# Mutating a minibinder against a bacterial nucleotidyltransferase

The binder covers a largely nonpolar surface on a bacterial nucleotidyltransferase. Helices supply leucine, alanine and phenylalanine side chains, along with a glutamate and an arginine, and an adjoining loop adds a valine and a run of prolines.

Target sequence: MSKPNLEAFKNSLESLEKALVPPPANDRERDGAIQRFEYTIETAWKTGQKILKDIGIASSSPKSVVRDLAQQGFIDAPEEWLEFIECRNETAHIYNEKTAARVFLRIAPFFAAARKLLSKFENHVARP

Starting minibinder, 81 residues: MIEELRKILDKLASISASFFVNAIYVLLVKIIEKNTDRSLKKMEEALKRLARENNAKDDKEIKEIIEEMEEILKKIKEKNQ

Here is the predicted structure of the unmutated complex.
């Protein structure tokens, strides 16, 4: 029985950090940072799904995984994470300058929340 | 001092949409996790770039906030020695 692999989430978060520091120089690079934000959300909840399975909980959607992670103590503020998922959904369906600028402002709070979540996952898999 | 820096950064983020403000926010998250000379240097560089950007706009509130953050950052660097 193998422990959940955190590398996809960790690597996507590192890739996102590189898109934010130094900051985008133009709208094209900002849109690239938004794409990395979208990918990082995907790896975050899919990794969380594997963590939940490791504890015996089947969870099948991004929002259900967030709620289950919160119930298990991995996420302190589930409503914040539900908003991040909605930001991702907005860029997938309605993409224009106004939406891109608004979503970009959410990426730094997301980065902070995702760093906390990764730390919680690391502590979990480090247990014997 | 780091928590004071976070409060000041939250105020700055409410009045500026600059990409450098986002970079400073991300760097603060990294500094809270592990205070390193590299992260502090990167934050200084981002503050300098924000200051240059603001010179064209001549926004006095943003200028004062940047100066306050630079003073706090200097104190953090001194205590790390």
């Amino acid at each position: 029985m193998s422990k959940p692999n955190l590398e996809a989430f960790k690597n996507s978060l590192e890739s996102l950090e590189k898109a934010l520091v130094p900051p985008p120089a133009n709208d094209r690079e900002r849109d690239g940072a938004i794409q990395r934000f979208e990918y990082t959300i995907e790896t975050a909840w899919k990794t969380g799904q594997k963590i939940l399975k490791d504890i015996g909980i089947a969870s099948s959607s991004p929002k259900s995984v967030v709620r289950d992670l919160a119930q298990q103590g991995f996420i302190d503020a589930p409503e914040e994470w539900l908003e991040f998922i909605e930001c991702r959904n907005e860029t997938a369906h309605i993409y224009n300058e106004k939406t891109a600028a608004r979503v970009f402002l959410r990426i730094a709070p997301f980065f902070a929340a995702a760093r906390k979540l990764l730390s919680k996952f690391e502590n979990h898999v480090a247990r014997p | 001092m780091i928590e004071e820096l976070r409060k000041i950064l939250d105020k700055l983020a409410s009045i500026s949409a600059s990409f450098f403000v986002n970079a400073i926010y991300v760097l603060l998250v990294k500094i809270i996790e592990k205070n390193t000379d590299r992260s502090l240097k990167k934050m200084e560089e981002a503050l300098k770039r924000l200051a240059r950007e603001n010179n064209a706009k001549d926004d006095k509130e943003i200028k004062e906030i940047i100066e306050e953050m630079e003073e706090i950052l200097k104190k953090i660097k001194e205590k790390n020695q």

All structures and outcomes here are computed, and none has been checked by experiment.

The starting binder docks through its second helix. Its F19, F20 and A23 meet target P23, while N22 and Y25 rest on target F104 and A108, respectively. Binder V26, L27 and V29 cover the patch around target V21 and F111. Binder K30 forms a salt bridge with target E17, as does binder E33 with target R115. Each step is compared with the reference, the best design so far.

## Step 1: L27->I

With L27->I, predicted affinity falls. Binder L27 lies against target V21, whereas the variant has no reliable placement. Isoleucine branches closer to the backbone and may fit this spot less well. Leucine stays.

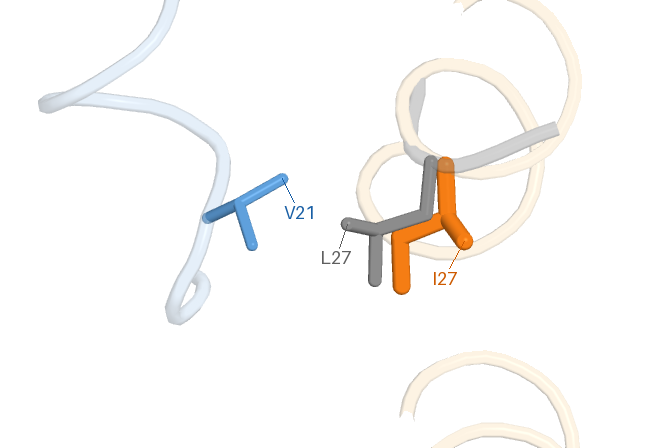
Binder L27->I beside target V21, with the old side chain gray, the new one orange and the target blue. These views use one predicted model apiece and draw its polar contacts as dashes; only those that persist from model to model count as bonds in the text.

## Step 2: A23->P

A23->P makes the design less likely to bind, by the model, and is dropped. The binder's alanine touches target P23, but the variant cannot be docked with confidence. Proline lacks a backbone amide hydrogen and may distort the helix here.

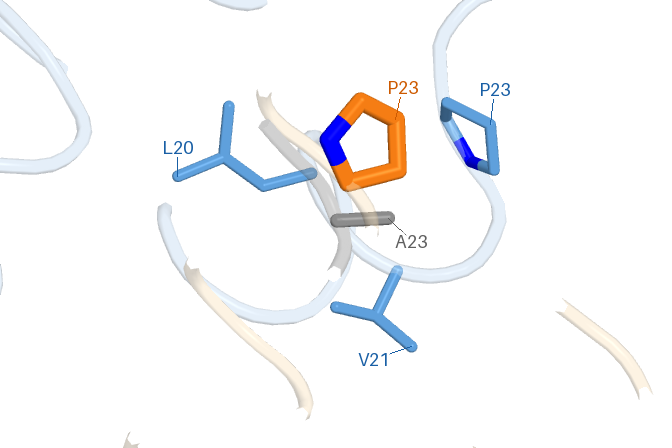
Binder A23->P, laid onto the earlier pose, with target L20, V21 and P23.

## Step 3: N22->M/I24->L/Y25->M/K42->R

Computed binding goes down with N22->M/I24->L/Y25->M/K42->R, so the reference stands. Binder N22 and Y25 contact target F104 and A108, while I24 and K42 have no steady target partner. The variant's pose is uncertain, and no single mutation can be blamed.

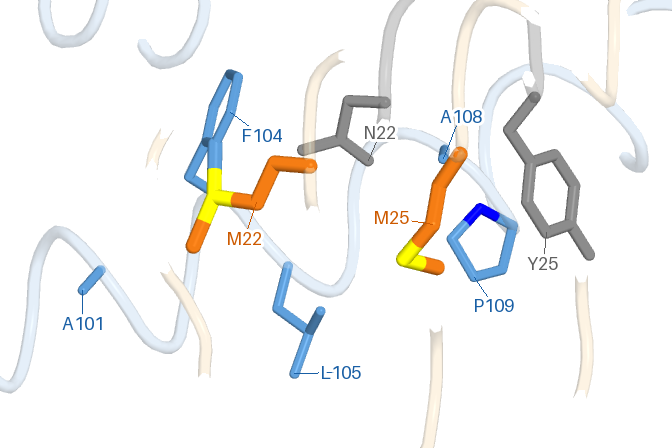
Binder N22->M/Y25->M with target residues including F104, L105 and A108.

## Step 4: N22->I

N22->I decreases predicted affinity and is discarded. Asparagine rests against target F104, and isoleucine yields no dependable pose. Although the partner is aromatic, a bulkier nonpolar side chain may not suit the space.

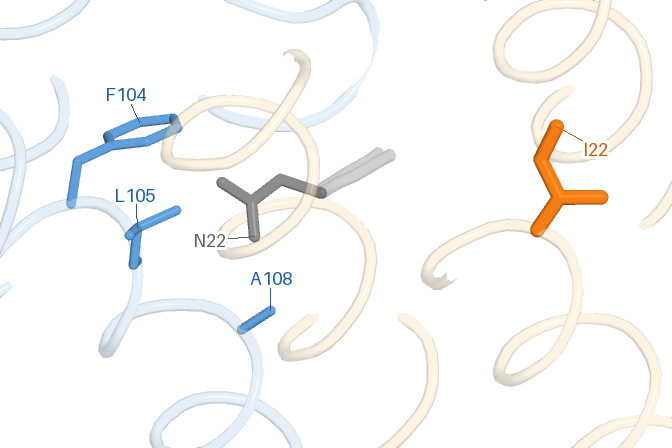
Binder N22->I, laid onto the earlier pose, with target F104, L105 and A108.

## Step 5: F19->P/N22->T/A23->S/K30->R

Predicted affinity rises sharply with F19->P/N22->T/A23->S/K30->R, which becomes the reference. Binder F19 reaches target P23, P24, R30 and F104; the smaller proline keeps P23 and F104. Threonine preserves position 22's contact with target F104.

At binder position 23, alanine's contact with target P23 gives way to a hydrogen bond from serine to the backbone of target L20. A small hydroxyl-bearing residue can thus find a polar partner amid nonpolar side chains. Binder R30 retains lysine's salt bridge to target E17 and contact with F111, and also leans on target R115 despite their like charges. The hydrogen bond and added packing plausibly help, but the mutations' contributions cannot be separated.

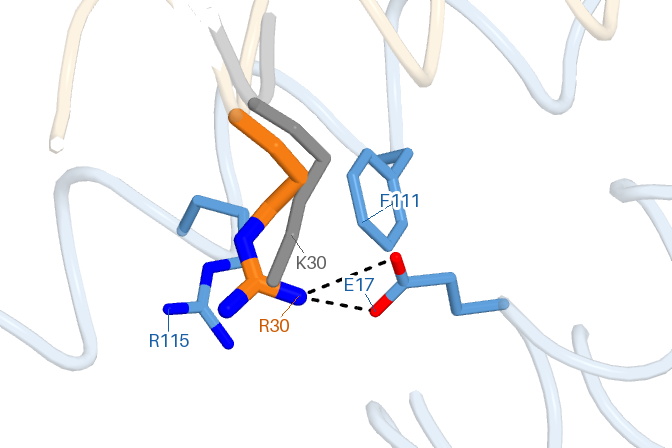
Binder K30->R with target E17, F111 and R115.

## Step 6: Y25->I/L27->W/R30->E/E33->P

Y25->I/L27->W/R30->E/E33->P sends computed binding far down and is not kept. In the reference, Y25 and L27 touch target A108 and V21, and R30 and E33 form the salt bridges. No trustworthy pose emerges. Repulsion between the new glutamate and target E17 is one of several possible causes.

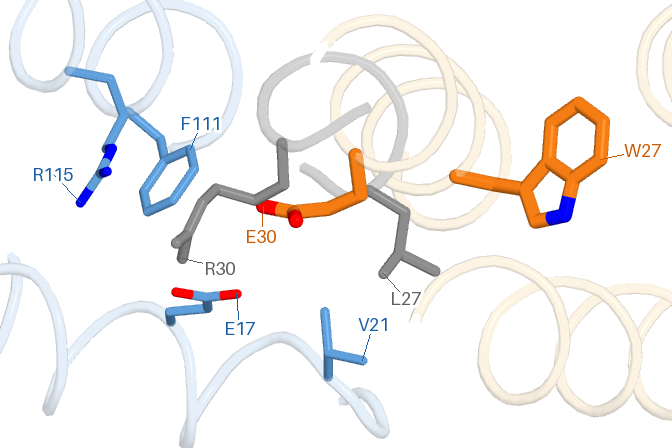
Binder L27->W/R30->E, laid onto the earlier pose, with target E17, V21, F111 and R115.

## Step 7: P19->Y/V26->L/V29->W/R30->W

After P19->Y/V26->L/V29->W/R30->W, the design is much less likely to bind, by the model. Binder V26 normally nestles against target L20, V21 and F111, and V29 against target F111, A112 and R115. Every replacement is bulkier, so crowding may add to the loss of the charge facing target E17, though the placement is too uncertain to tell. The reference stays.

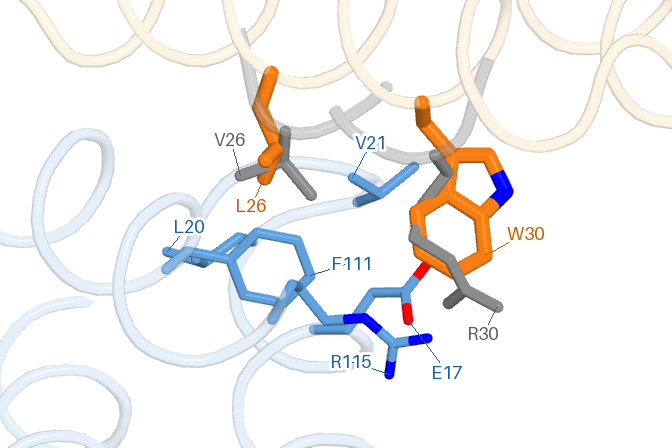
Binder V26->L/R30->W, laid onto the earlier pose, with target E17, L20, V21, F111 and R115.

## Step 8: M43->W

M43->W leaves predicted affinity about level. On the binder's third helix, M43 has no steady target contact, and tryptophan only grazes target E17. Binder A17 gains contact with target L105, while L27 and E33 lose their packing against target V21 and R115. These shifts may offset each other, and methionine is retained.

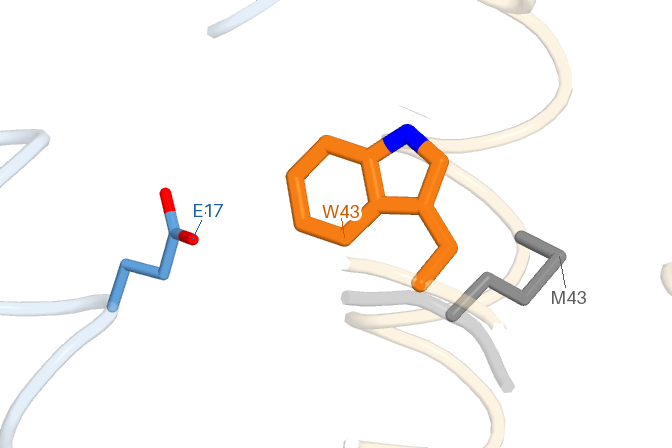
Binder M43->W with target E17, the old binder laid onto the new pose.

## Step 9: E33->P

Predicted affinity falls steeply with E33->P alone. Proline cannot replace glutamate's salt bridge to target R115 and may also disturb the helix. With no reliable pose, the two explanations cannot be told apart. Glutamate stays.

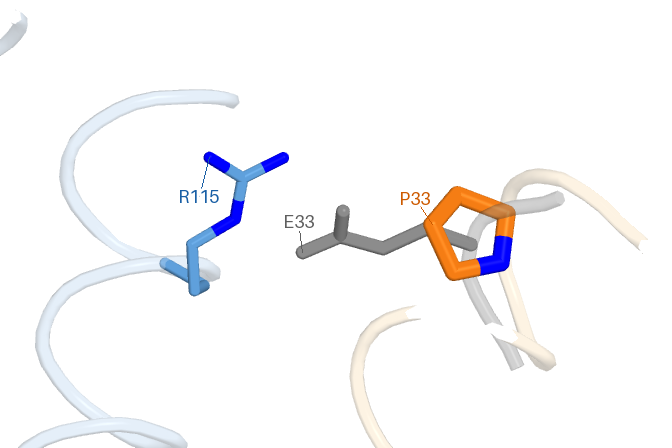
Binder E33->P with target R115.

## Step 10: F20->Y/T22->N/R30->Q/E33->K

F20->Y/T22->N/R30->Q/E33->K greatly decreases predicted affinity and is set aside. Binder F20 and T22 touch target P23 and F104 in the reference; the variant's contacts are uncertain. Glutamine removes the charge paired with target E17, and lysine could repel target R115, but neither effect is isolated here.

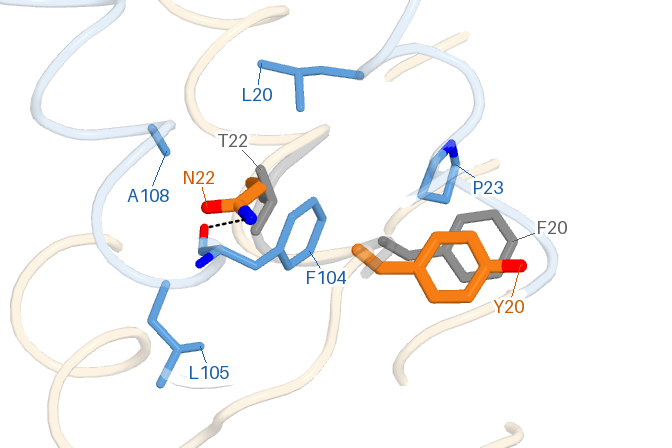
Binder F20->Y/T22->N with target residues including L20, P23 and F104.

## Step 11: R30->H

Computed binding goes down markedly with R30->H, and arginine is kept. The variant finds no convincing pose. Histidine is shorter and mostly neutral, so it probably cannot reproduce the salt bridge to target E17 or the reach to target F111 and R115.

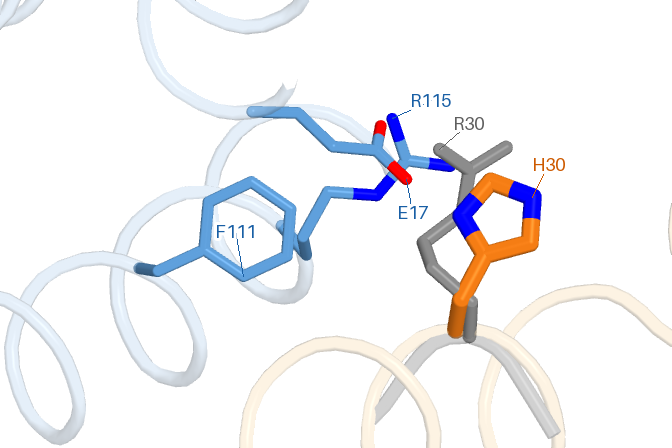
Binder R30->H with target E17, F111 and R115.

## Step 12: R30->S

R30->S brings a large fall in predicted affinity. Serine hydrogen-bonds to target E17, but arginine's salt bridge and its packing against target E17, F111 and R115 disappear. Binder E33 also loses its bridge to target R115, and binder K34 now lies near that like charge. A hydrogen bond seems a poor substitute for a long, positive side chain, and the reference holds.

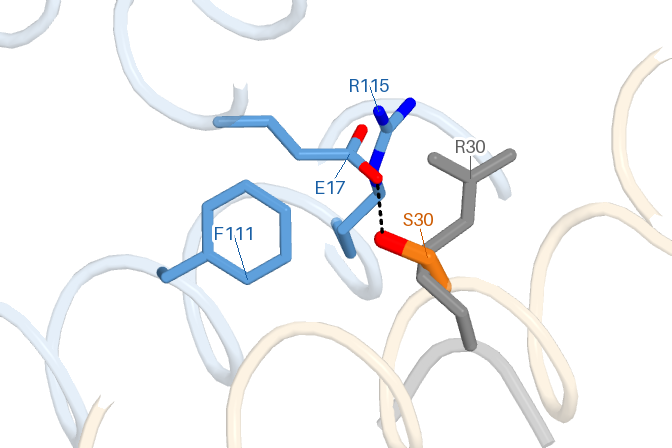
Binder R30->S with target E17, F111 and R115.

## Step 13: F20->L/V29->I/R30->L/E33->M

By the model, F20->L/V29->I/R30->L/E33->M is far less likely to bind, and it is dropped. The residues that contact target P23 and F111 change shape, and both salt-bridging residues become nonpolar. Losing those charges may matter, although the unresolved pose leaves the cause open.

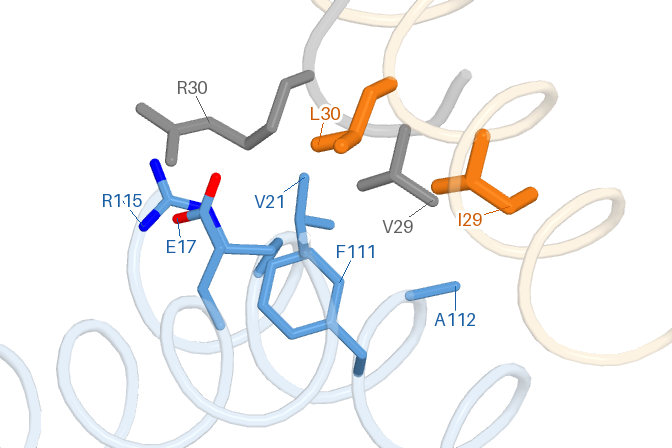
Binder V29->I/R30->L, laid onto the earlier pose, with target E17, V21, F111, A112 and R115.

## Step 14: F20->I

With F20->I, predicted affinity increases greatly, and the variant becomes the reference. Isoleucine sits against target P23 as phenylalanine does, and binder R49, on the third helix, now joins it there. The smaller side chain may let that helix approach the target loop.

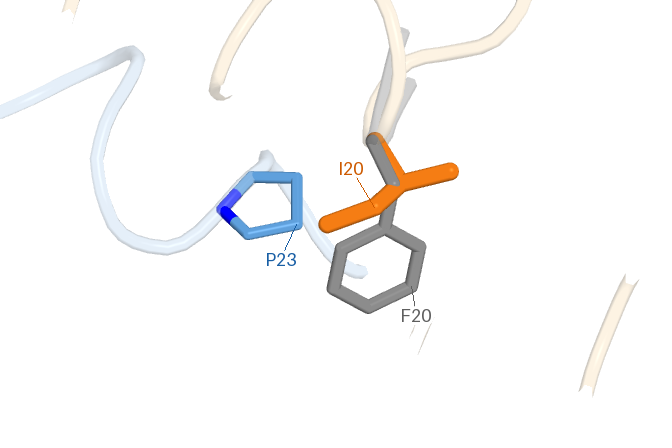
Binder F20->I with target P23.

## Step 15: M43->W

Made on the reference carrying I20, M43->W sends computed binding sharply down and is not kept. Neither side chain contacts the target steadily. Binder P19 and T22 gain contacts with target F104 and L20, while Y25 loses one with target A112. These shifts do not readily explain the fall, but the contrast with step 8 shows that a mutation's predicted effect can depend on its background.

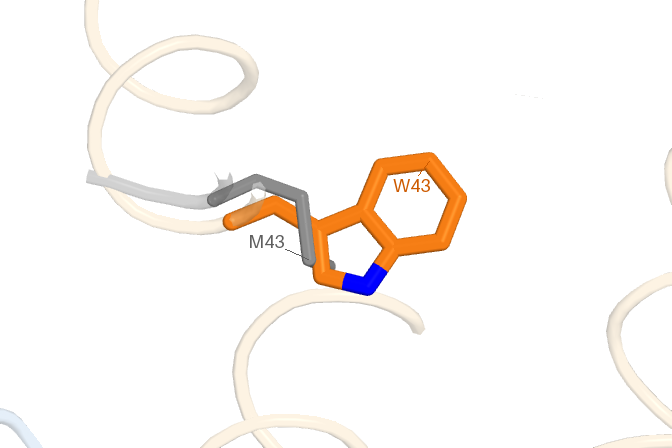
Binder M43->W, with no target residue close enough to be drawn.

## Step 16: L50->M

Predicted affinity decreases substantially with L50->M, so leucine stays. Binder L50 has no steady target contact, and methionine just brushes target P23. Binder A17 gains contact with target L105, but R49 loses its packing against target P23. Methionine may disturb how the third helix meets the loop.

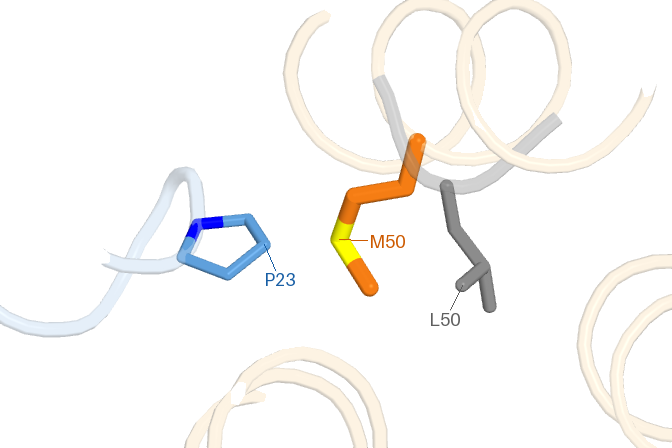
Binder L50->M with target P23, the old binder laid onto the new pose.

## The final design: F19->P/F20->I/N22->T/A23->S/K30->R

The best design combines steps 5 and 14. Its predicted affinity is far above that of the start, and its interface is modelled with confidence.

Final sequence: MIEELRKILDKLASISASPIVTSIYVLLVRIIEKNTDRSLKKMEEALKRLARENNAKDDKEIKEIIEEMEEILKKIKEKNQ

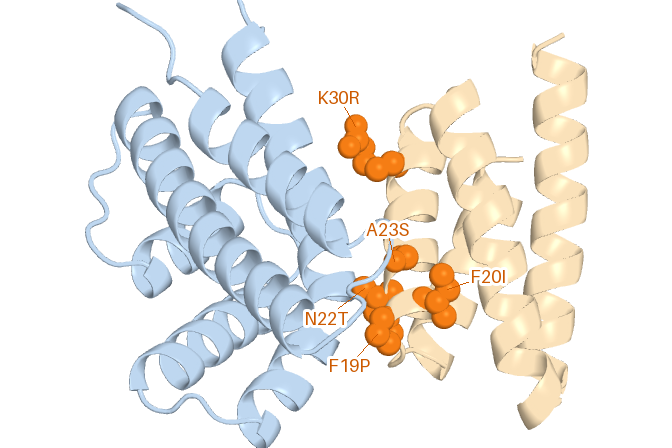
The final complex, with the target pale blue, the binder pale orange and side chains that differ from the start as orange spheres.

## What this target wants from a binder

The predictions favor a helix with a nonpolar center: binder V26, L27 and V29 over target L20, V21, F111 and A112, with Y25 against target A108 and A112. At one end they favor complementary charges, a long, positive side chain at binder position 30 for target E17 and glutamate at 33 for target R115.

At the other end they favor isoleucine over phenylalanine at binder position 20, which meets target P23 alongside binder R49. The compact binder residues P19, T22 and S23 are supported as a group, together with R30. They respectively touch target P24, rest on target F104 and hydrogen-bond to the backbone of target L20.

In the binder, the predictions disfavor proline at 23 or 33, isoleucine at 22 or 27, and histidine or serine at 30. Enlarging the central valines fares poorly too, though only in combination with other mutations. Positions without steady target contact also need care, since tryptophan at 43 and methionine at 50 each sharply lower the final design's predicted affinity.